The target is a succinate dehydrogenase sequence from Rhodobacterales, possibly a single domain of the protein. Its binding site is formed mainly by helical surfaces, together with a loop at the N-terminus.

Target sequence: MRWGMMALALLTTGGCVASTGEDLTRAAARSVISRTLVSNYPGLPVEPTLSCIIDNATTPELVSLASDSVTGPTAATVQTVSTVATRAGTLQCLSRGGVSFPT

Starting design, a 67-residue minibinder with three helices: SEEEELKALFRRVLREATSQEDKMAVVAVGLQIKEALERARGSPRRVREVIRSARRALEAILRELLA

Modelled complex:
Amino acid sequence: MRWGMMALALLTTGGCVASTGEDLTRAAARSVISRTLVSNYPGLPVEPTLSCIIDNATTPELVSLASDSVTGPTAATVQTVSTVATRAGTLQCLSRGGVSFPT
Amino acid sequence: SEEEELKALFRRVLREATSQEDKMAVVAVGLQIKEALERARGSPRRVREVIRSARRALEAILRELLA
Repeated sequence: MRWGMMALALLTTGGCVASTGEDLTRAAARSVISRTLVSNYPGLPVEPTLSCIIDNATTPELVSLASDSVTGPTAATVQTVSTVATRAGTLQCLSRGGVSFPT
Repeated sequence: SEEEELKALFRRVLREATSQEDKMAVVAVGLQIKEALERARGSPRRVREVIRSARRALEAILRELLA
């Protein structure tokens, strides 16, 4: 963490680094998941599905998705979203919202 | 291209950041670089300056991770 703060100061001036890494990671993951859902699951309502996926993704999964936002999505991105989306907790979340996830 | 080399460097730094805390910090740096490049769009000179600055920052992080 110490080196990350030093490197950010070298790269940016003011304001740009106010958010924690966790907040930025979640925001970036949200963006990537949204795109993936639109591209690969066009019949699903994006916002409720996205919400359920975020709530049921592990932190390593969110980090992986966020890194794909930086460099561009890959096949692994789609696989990660699919894994989280078909997880029992996610399916229960979607079911409560009236969303059926095609498998 | 310079942008592809920057992406490859980012991926390497991310691999070397083994703790989750370090990975989140690297992602934060990457997002700041992406935002800076988007702001520089329309000015090839600024884009080159952002890429150069970003490369140096990522190289500094990599040195810290490998030390």

All structures and binding outcomes described here were predicted by computation, and none was measured.

In the starting model, binder helix 1 lay against target Ser67, Val70 and Thr71. Helix 2 made the broadest contact, reaching target Trp3, Leu24 and Val63 among others, and helix 3 also leaned on target Trp3. Each trial placed one or more substitutions in the best binder so far, called the reference, and was judged against it.

Trial 1 introduced L14F, and the predicted interface was far more stable. Binder Leu14, in helix 1, had only grazed target Ser67, whereas Phe14 rested against both target Val63 and Ser67. The binder also shifted, so that its Met24 gained target Thr25 and Val63 while its Glu21 left target Met1. The larger, flat ring probably filled space that leucine could not, although the new seating may have contributed as well. L14F was carried forward in the new reference.

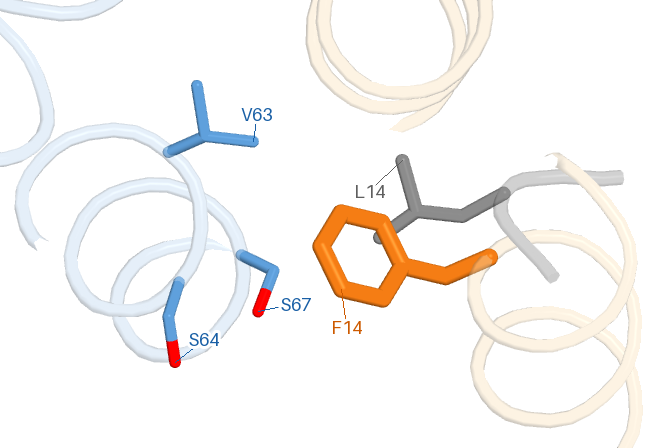
L14F beside target Val63, Ser64 and Ser67, with the old side chain in gray, the new one in orange and target residues in blue. The close-ups each come from a single predicted structure, whose polar contacts are dashed; some don't hold up in repeat predictions, and the text doesn't count them.

The M24L variant of trial 2 was predicted to bind worse. In helix 2, binder Met24 had spanned target Glu22, Thr25 and Val63, and Leu24 kept the latter two but lost Glu22. Leucine is also hydrophobic, but it is shorter and branched, so methionine's reach and flexibility seem to have suited this spot better. Met24 stayed.

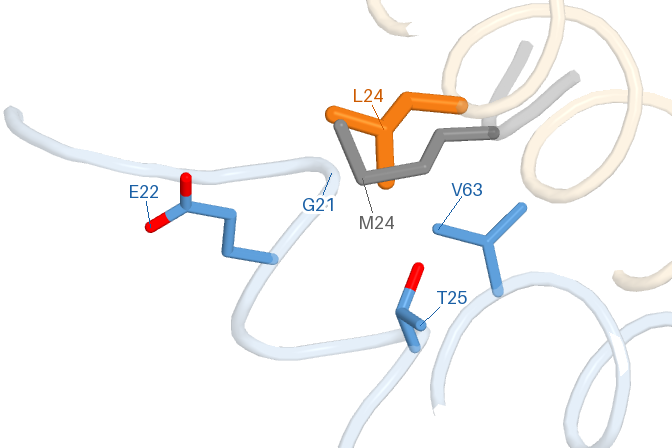
M24L with target Gly21, Glu22, Thr25 and Val63.

Following F10Y in trial 3, the modelled complex was about as stable as the reference. Binder Phe10, in helix 1, had lain across target Ser67, Val70 and Thr71. Tyr10 still covered Val70 and Thr71 and now hydrogen-bonded to Ser67, while binder Met24 lost target Thr25. A hydroxyl must give up water to bond at an interface, which may be why the new bond brought no net benefit. The reference kept Phe10.

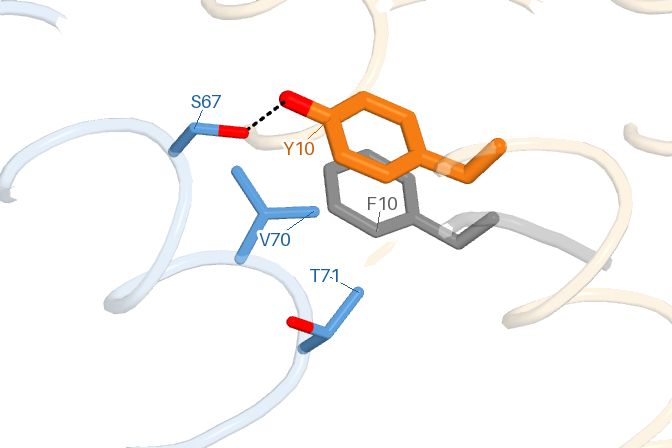
F10Y with target Ser67, Val70 and Thr71.

In trial 4, the sequence containing F14H was predicted to bind more loosely. Binder His14 maintained the contact with target Ser67 but gave up the one Phe14 had made with target Val63. A smaller, more polar ring was probably a poorer partner for valine's methyl groups, suggesting that aromatic character alone was not enough. Phe14 was retained.

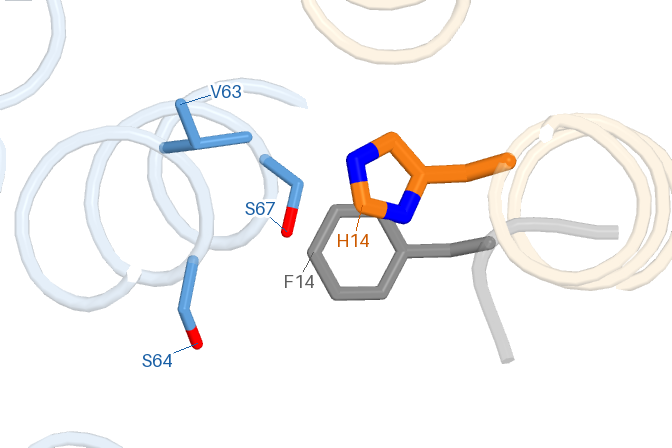
F14H with target Val63, Ser64 and Ser67.

The computed interface after K23L, in trial 5, was far less stable. Binder Lys23, in helix 2, had leaned on target Val63, presumably through the hydrocarbon part of its side chain. The variant could not be placed reliably on the target, leaving no new contacts to interpret. Either leucine's branched shape or the missing charge might have been responsible, and the substitution was dropped.

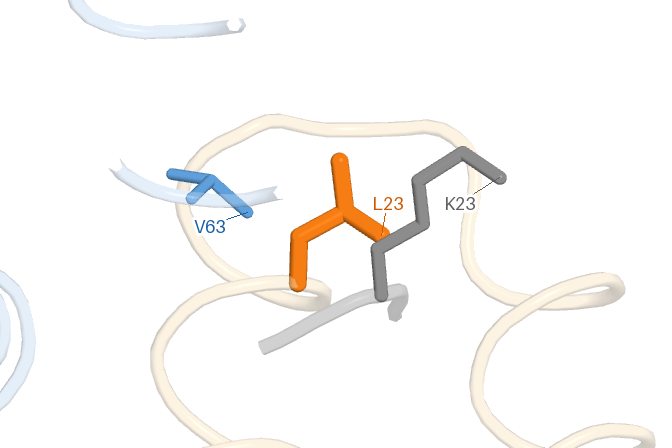
K23L with target Val63.

Trial 6 tested V29A, and predicted binding was about the same. Binder Val29, in helix 2, had made no consistent contact with the target, and Ala29 only brushed target Leu11. Binder Met24 lost target Thr25 without evident cost. Trimming a side chain that contributed so little to the interface apparently mattered little, and the reference was unchanged.

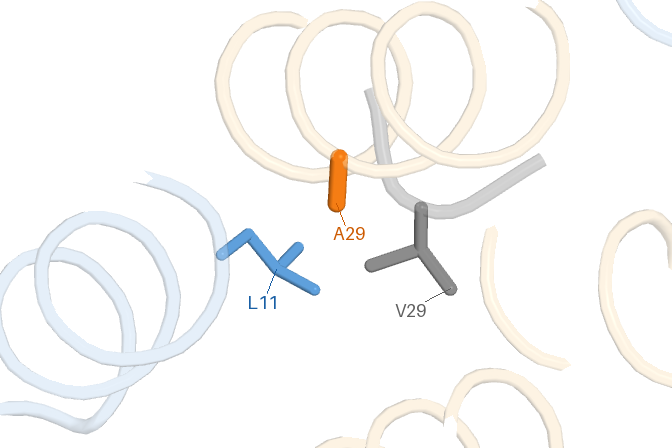
V29A with target Leu11.

Following L31R in trial 7, the predicted complex was far less stable. Binder Leu31, in helix 2, had sat among target Leu24, Ala28 and Val70. Arg31 kept those neighbours and added a hydrogen bond to target Ser69, while binder Met24 lost target Thr25. The likely trouble was a charged group held in a nonpolar patch, at a cost the hydrogen bond could not repay. Leu31 stayed.

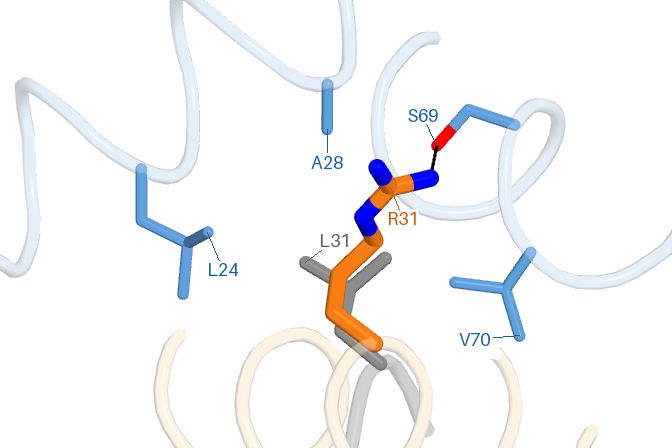
L31R with target Leu24, Ala28, Ser69 and Val70.

The sequence containing F10R, in trial 8, was expected to bind far more loosely and was set aside. No dependable binding arrangement emerged, so the contacts of binder Arg10 were unknown. Since tyrosine had been tolerated here, the surface at target Val70 and Thr71 seemed to accept an aromatic ring much more readily than a flexible, charged chain.

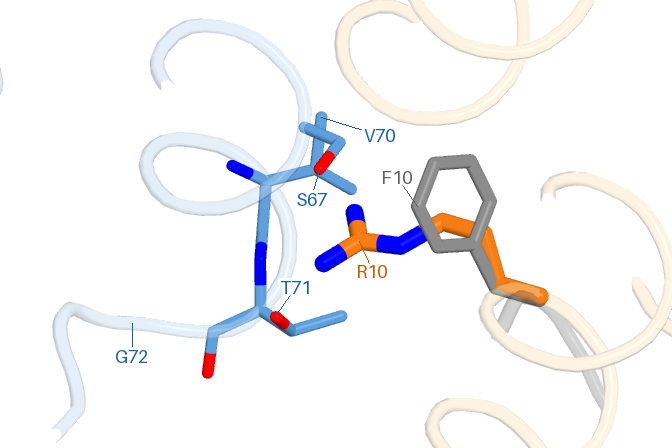
F10R laid onto the reference pose, with target Ser67, Val70, Thr71 and Gly72.

Trial 9 combined M24N/V27Q, after which the modelled interface was far less stable. In the reference, binder Met24 touched target Glu22, Thr25 and Val63, and binder Val27, a turn further along helix 2, touched target Ala66 and Ser67. The variant's position on the target was uncertain. Exchanging two hydrophobic side chains for amides plausibly weakened this face of the helix, but neither substitution could be blamed alone, and neither was kept.

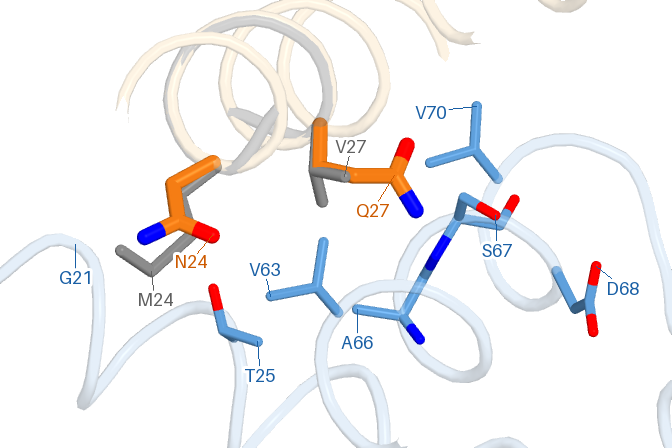
M24N/V27Q laid onto the reference pose, with target residues including Thr25, Val63, Ala66 and Ser67.

As for the Q20S variant of trial 10, it was predicted to bind about as well as the reference. Binder Gln20, near the start of helix 2, had rested on target Pro60, whereas the shorter Ser20 just reached target Thr59. The proline contact therefore appeared dispensable, but with nothing gained the reference kept Gln20.

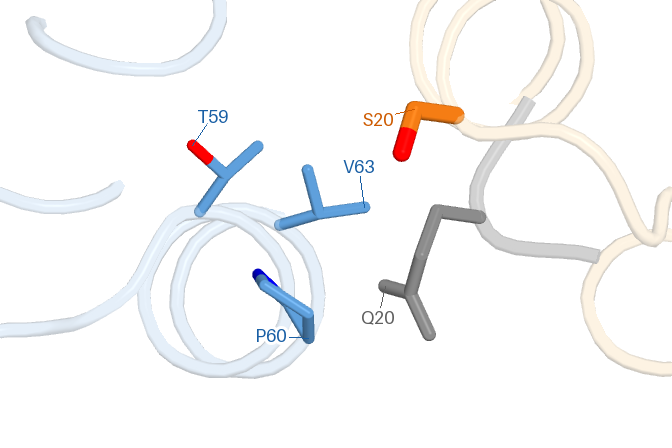
Q20S with target Thr59, Pro60 and Val63.

Following F10Y/F14L in trial 11, the computed complex was far less stable, and the binder found no trustworthy placement. F10Y alone had been neutral, while F14L removed the ring that lay against target Val63 and Ser67 and restored the weaker starting residue. That reversal was the likelier cause, and binder Tyr10 evidently did not compensate. The pair was discarded.

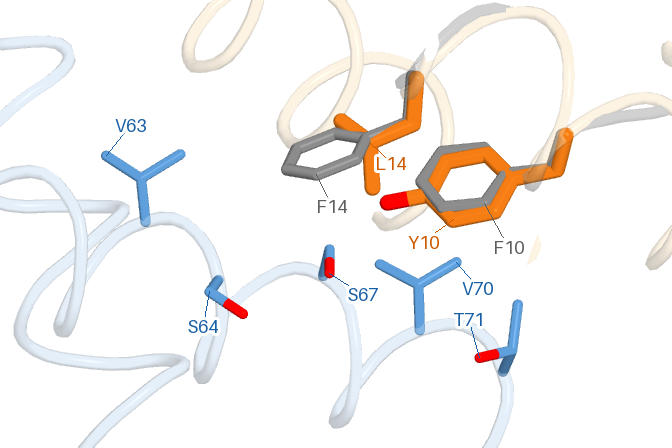
F10Y/F14L laid onto the reference pose, with target Val63, Ser64, Ser67, Val70 and Thr71.

In trial 12, the sequence containing Q20S/A28F was predicted to bind far more loosely. Binder Ala28, in helix 2, had only skimmed target Leu24, whereas Phe28 pressed against target Leu11 and Leu24. Binder Gln32 also gained target Leu11, but binder Met24 lost target Thr25, and binder Ser20 made only glancing contact with target Thr59 and Val63. Because Q20S alone had been neutral, A28F was the probable cause. Despite its added contacts, the bulky ring may have disturbed the seating of helix 2. The reference stood.

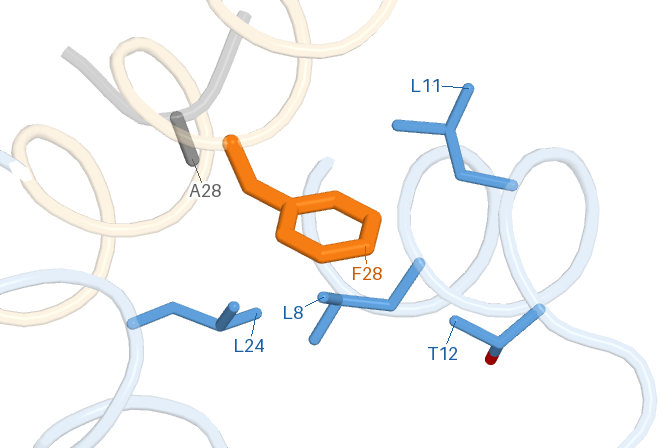
A28F with target Leu8, Leu11, Thr12 and Leu24.

The predicted interface after F10L/Q20P, in trial 13, was far less stable, with no reliable geometry to inspect. Binder Leu10 lacked the ring that had covered target Val70 and Thr71, and binder Pro20 would have constrained the backbone near the start of helix 2. Either could have hurt, but neither was tested alone, and both were dropped.

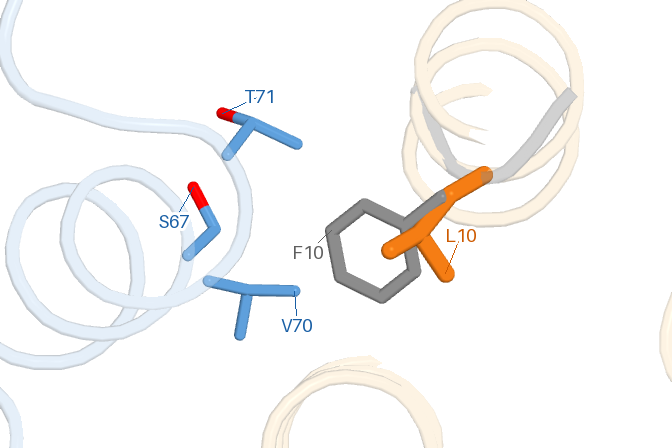
F10L laid onto the reference pose, with target Ser67, Val70 and Thr71.

Trial 14 made the K23M variant, which bound worse in the prediction. Binder Met23 preserved the contact with target Val63, but binder Gln20 slid from target Pro60 to Thr59 and binder Met24 lost target Thr25. Both uncharged replacements for Lys23 had now fared poorly, unbranched methionine less so than leucine. Lysine's shape and charge may thus both have helped, although its contacts showed no charged partner. Lys23 remained.

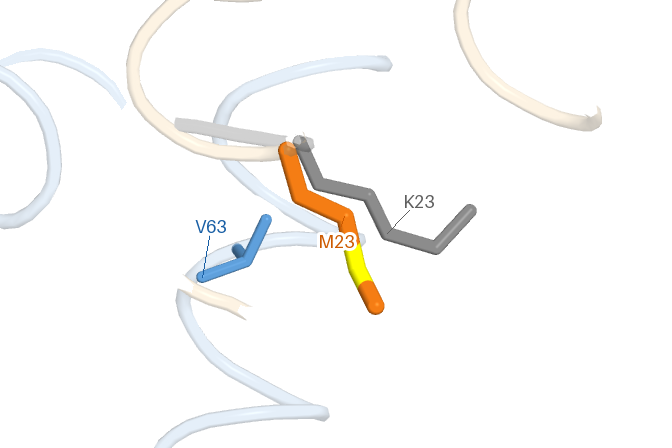
K23M with target Val63.

Following A25E in trial 15, the modelled complex was more stable. In the reference, binder Ala25 in helix 2 had no persistent contact with the target. Glu25 reached the target's N-terminal loop, lying against Met1 and Trp3 and hydrogen-bonding to the Trp3 backbone. Loops often leave backbone NH groups available to a carboxylate, so the longer side chain plausibly helped hold this segment. The variant, carrying L14F/A25E, became the reference.

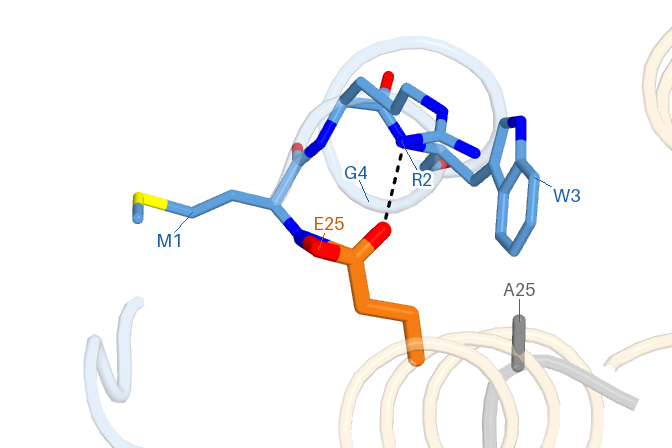
A25E with target Met1, Arg2, Trp3 and Gly4.

The sequence containing R11Y, in trial 16, was predicted to bind more loosely. Binder Arg11, in helix 1, had formed a salt bridge with target Asp68 while touching and hydrogen-bonding to target Thr71. Tyr11 hydrogen-bonded to both and still lay against Thr71, but a neutral phenol could not reproduce the charge pairing. That loss probably explained the decline, and Arg11 was kept.

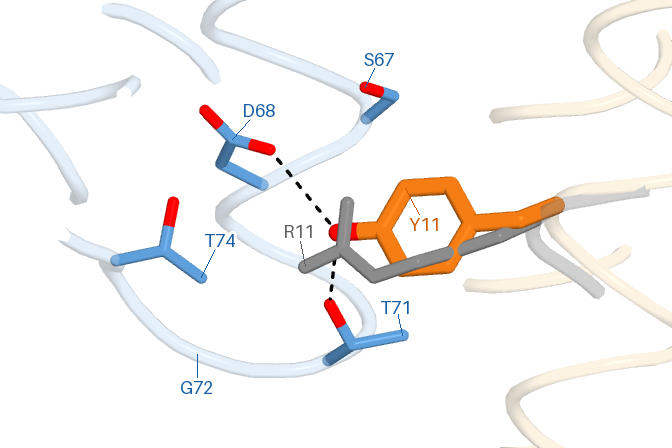
R11Y with target Ser67, Asp68, Thr71, Gly72 and Thr74.

Trial 17 paired V26I/A57Q, and the computed interface was more stable. Binder Val26, in helix 2, had rested against target Trp3, which Ile26 touched only lightly. In helix 3, binder Ala57 had grazed target Met6, whereas Gln57 had no lasting target contact. Binder Arg11 also lost its hydrogen bond to target Thr71. These contacts did not explain the improvement, and neither substitution could be credited separately. Both entered the reference.

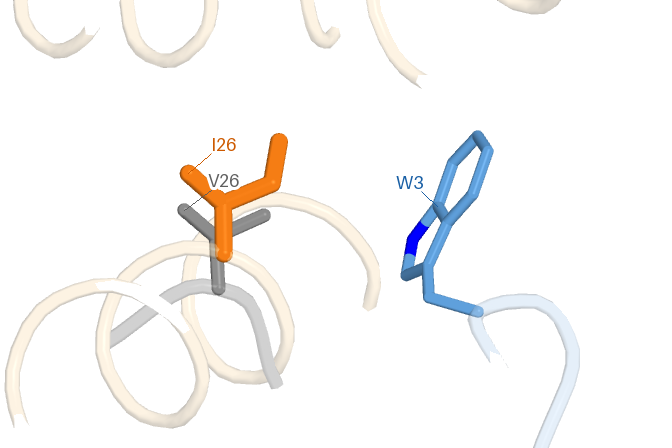
V26I with target Trp3.

For the M24Y variant of trial 18, predicted binding was far worse. Binder Met24 had contacted target Glu22 and Val63 in this reference, and Tyr24 added target Gly21 and Thr25. Binder Phe10 regained target Ser67, while binder Gln20 lost target Pro60. A rigid ring may have fitted poorly between the target helices, where methionine could bend to suit, a reading consistent with the earlier loss on leucine. Met24 was retained.

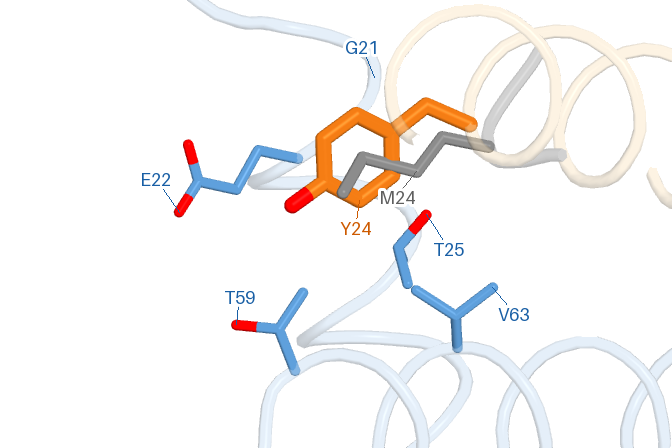
M24Y with target Gly21, Glu22, Thr25, Thr59 and Val63.

The best design overall was that of trial 17, carrying L14F/A25E/V26I/A57Q. It ranked far above the start, and its interface was predicted with confidence.

Final sequence: SEEEELKALFRRVFREATSQEDKMEIVAVGLQIKEALERARGSPRRVREVIRSARRQLEAILRELLA

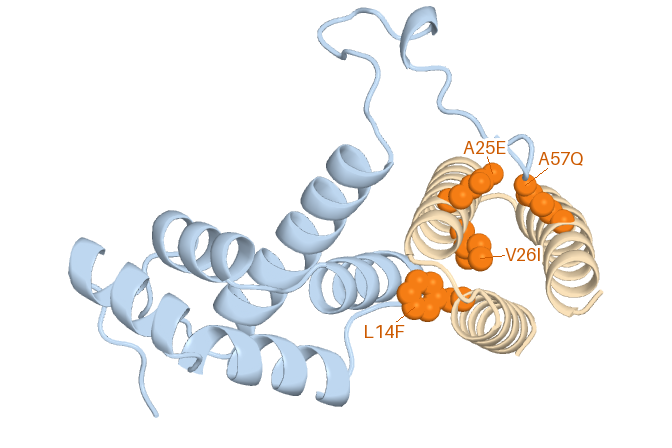
The whole final complex, with the target in pale blue, the binder in pale orange and the side chains changed by L14F/A25E/V26I/A57Q as orange spheres.

The predictions favored a binder that covered the target stretch from Val63 to Thr71 with well-fitted, largely nonpolar side chains. On binder helix 1, that meant phenylalanine at 14, phenylalanine or tyrosine at 10, and arginine over tyrosine at 11, although its salt bridge was absent from the final model. On helix 2, they favored lysine at 23, flexible methionine at 24, leucine at 31 and probably a small residue at 28. Binder Val27 lay on the same face, while binder Lys7 and Lys34 hydrogen-bonded to the target backbone, but none of these was varied alone.

At the target's N-terminal loop, the predictions favored glutamate at binder position 25, which in the final model bonded to the backbone of target Arg2. Binder Asp22 and Glu64 formed salt bridges with that arginine, and binder Ile61, Glu64 and Leu65 lay against target Trp3, all untested by substitution. Binder Ile26 and Gln57 were favored as a pair, and positions 20 and 29 tolerated serine and alanine respectively. The changes to avoid were arginine at 10 or 31, a smaller side chain at 14, loss of lysine at 23, bulky rings at 24 and probably 28, and amides at 24 and 27 together. Added contacts alone were a poor guide to predicted binding, which seemed to depend more on matching each side chain's shape and polarity to its patch of the target.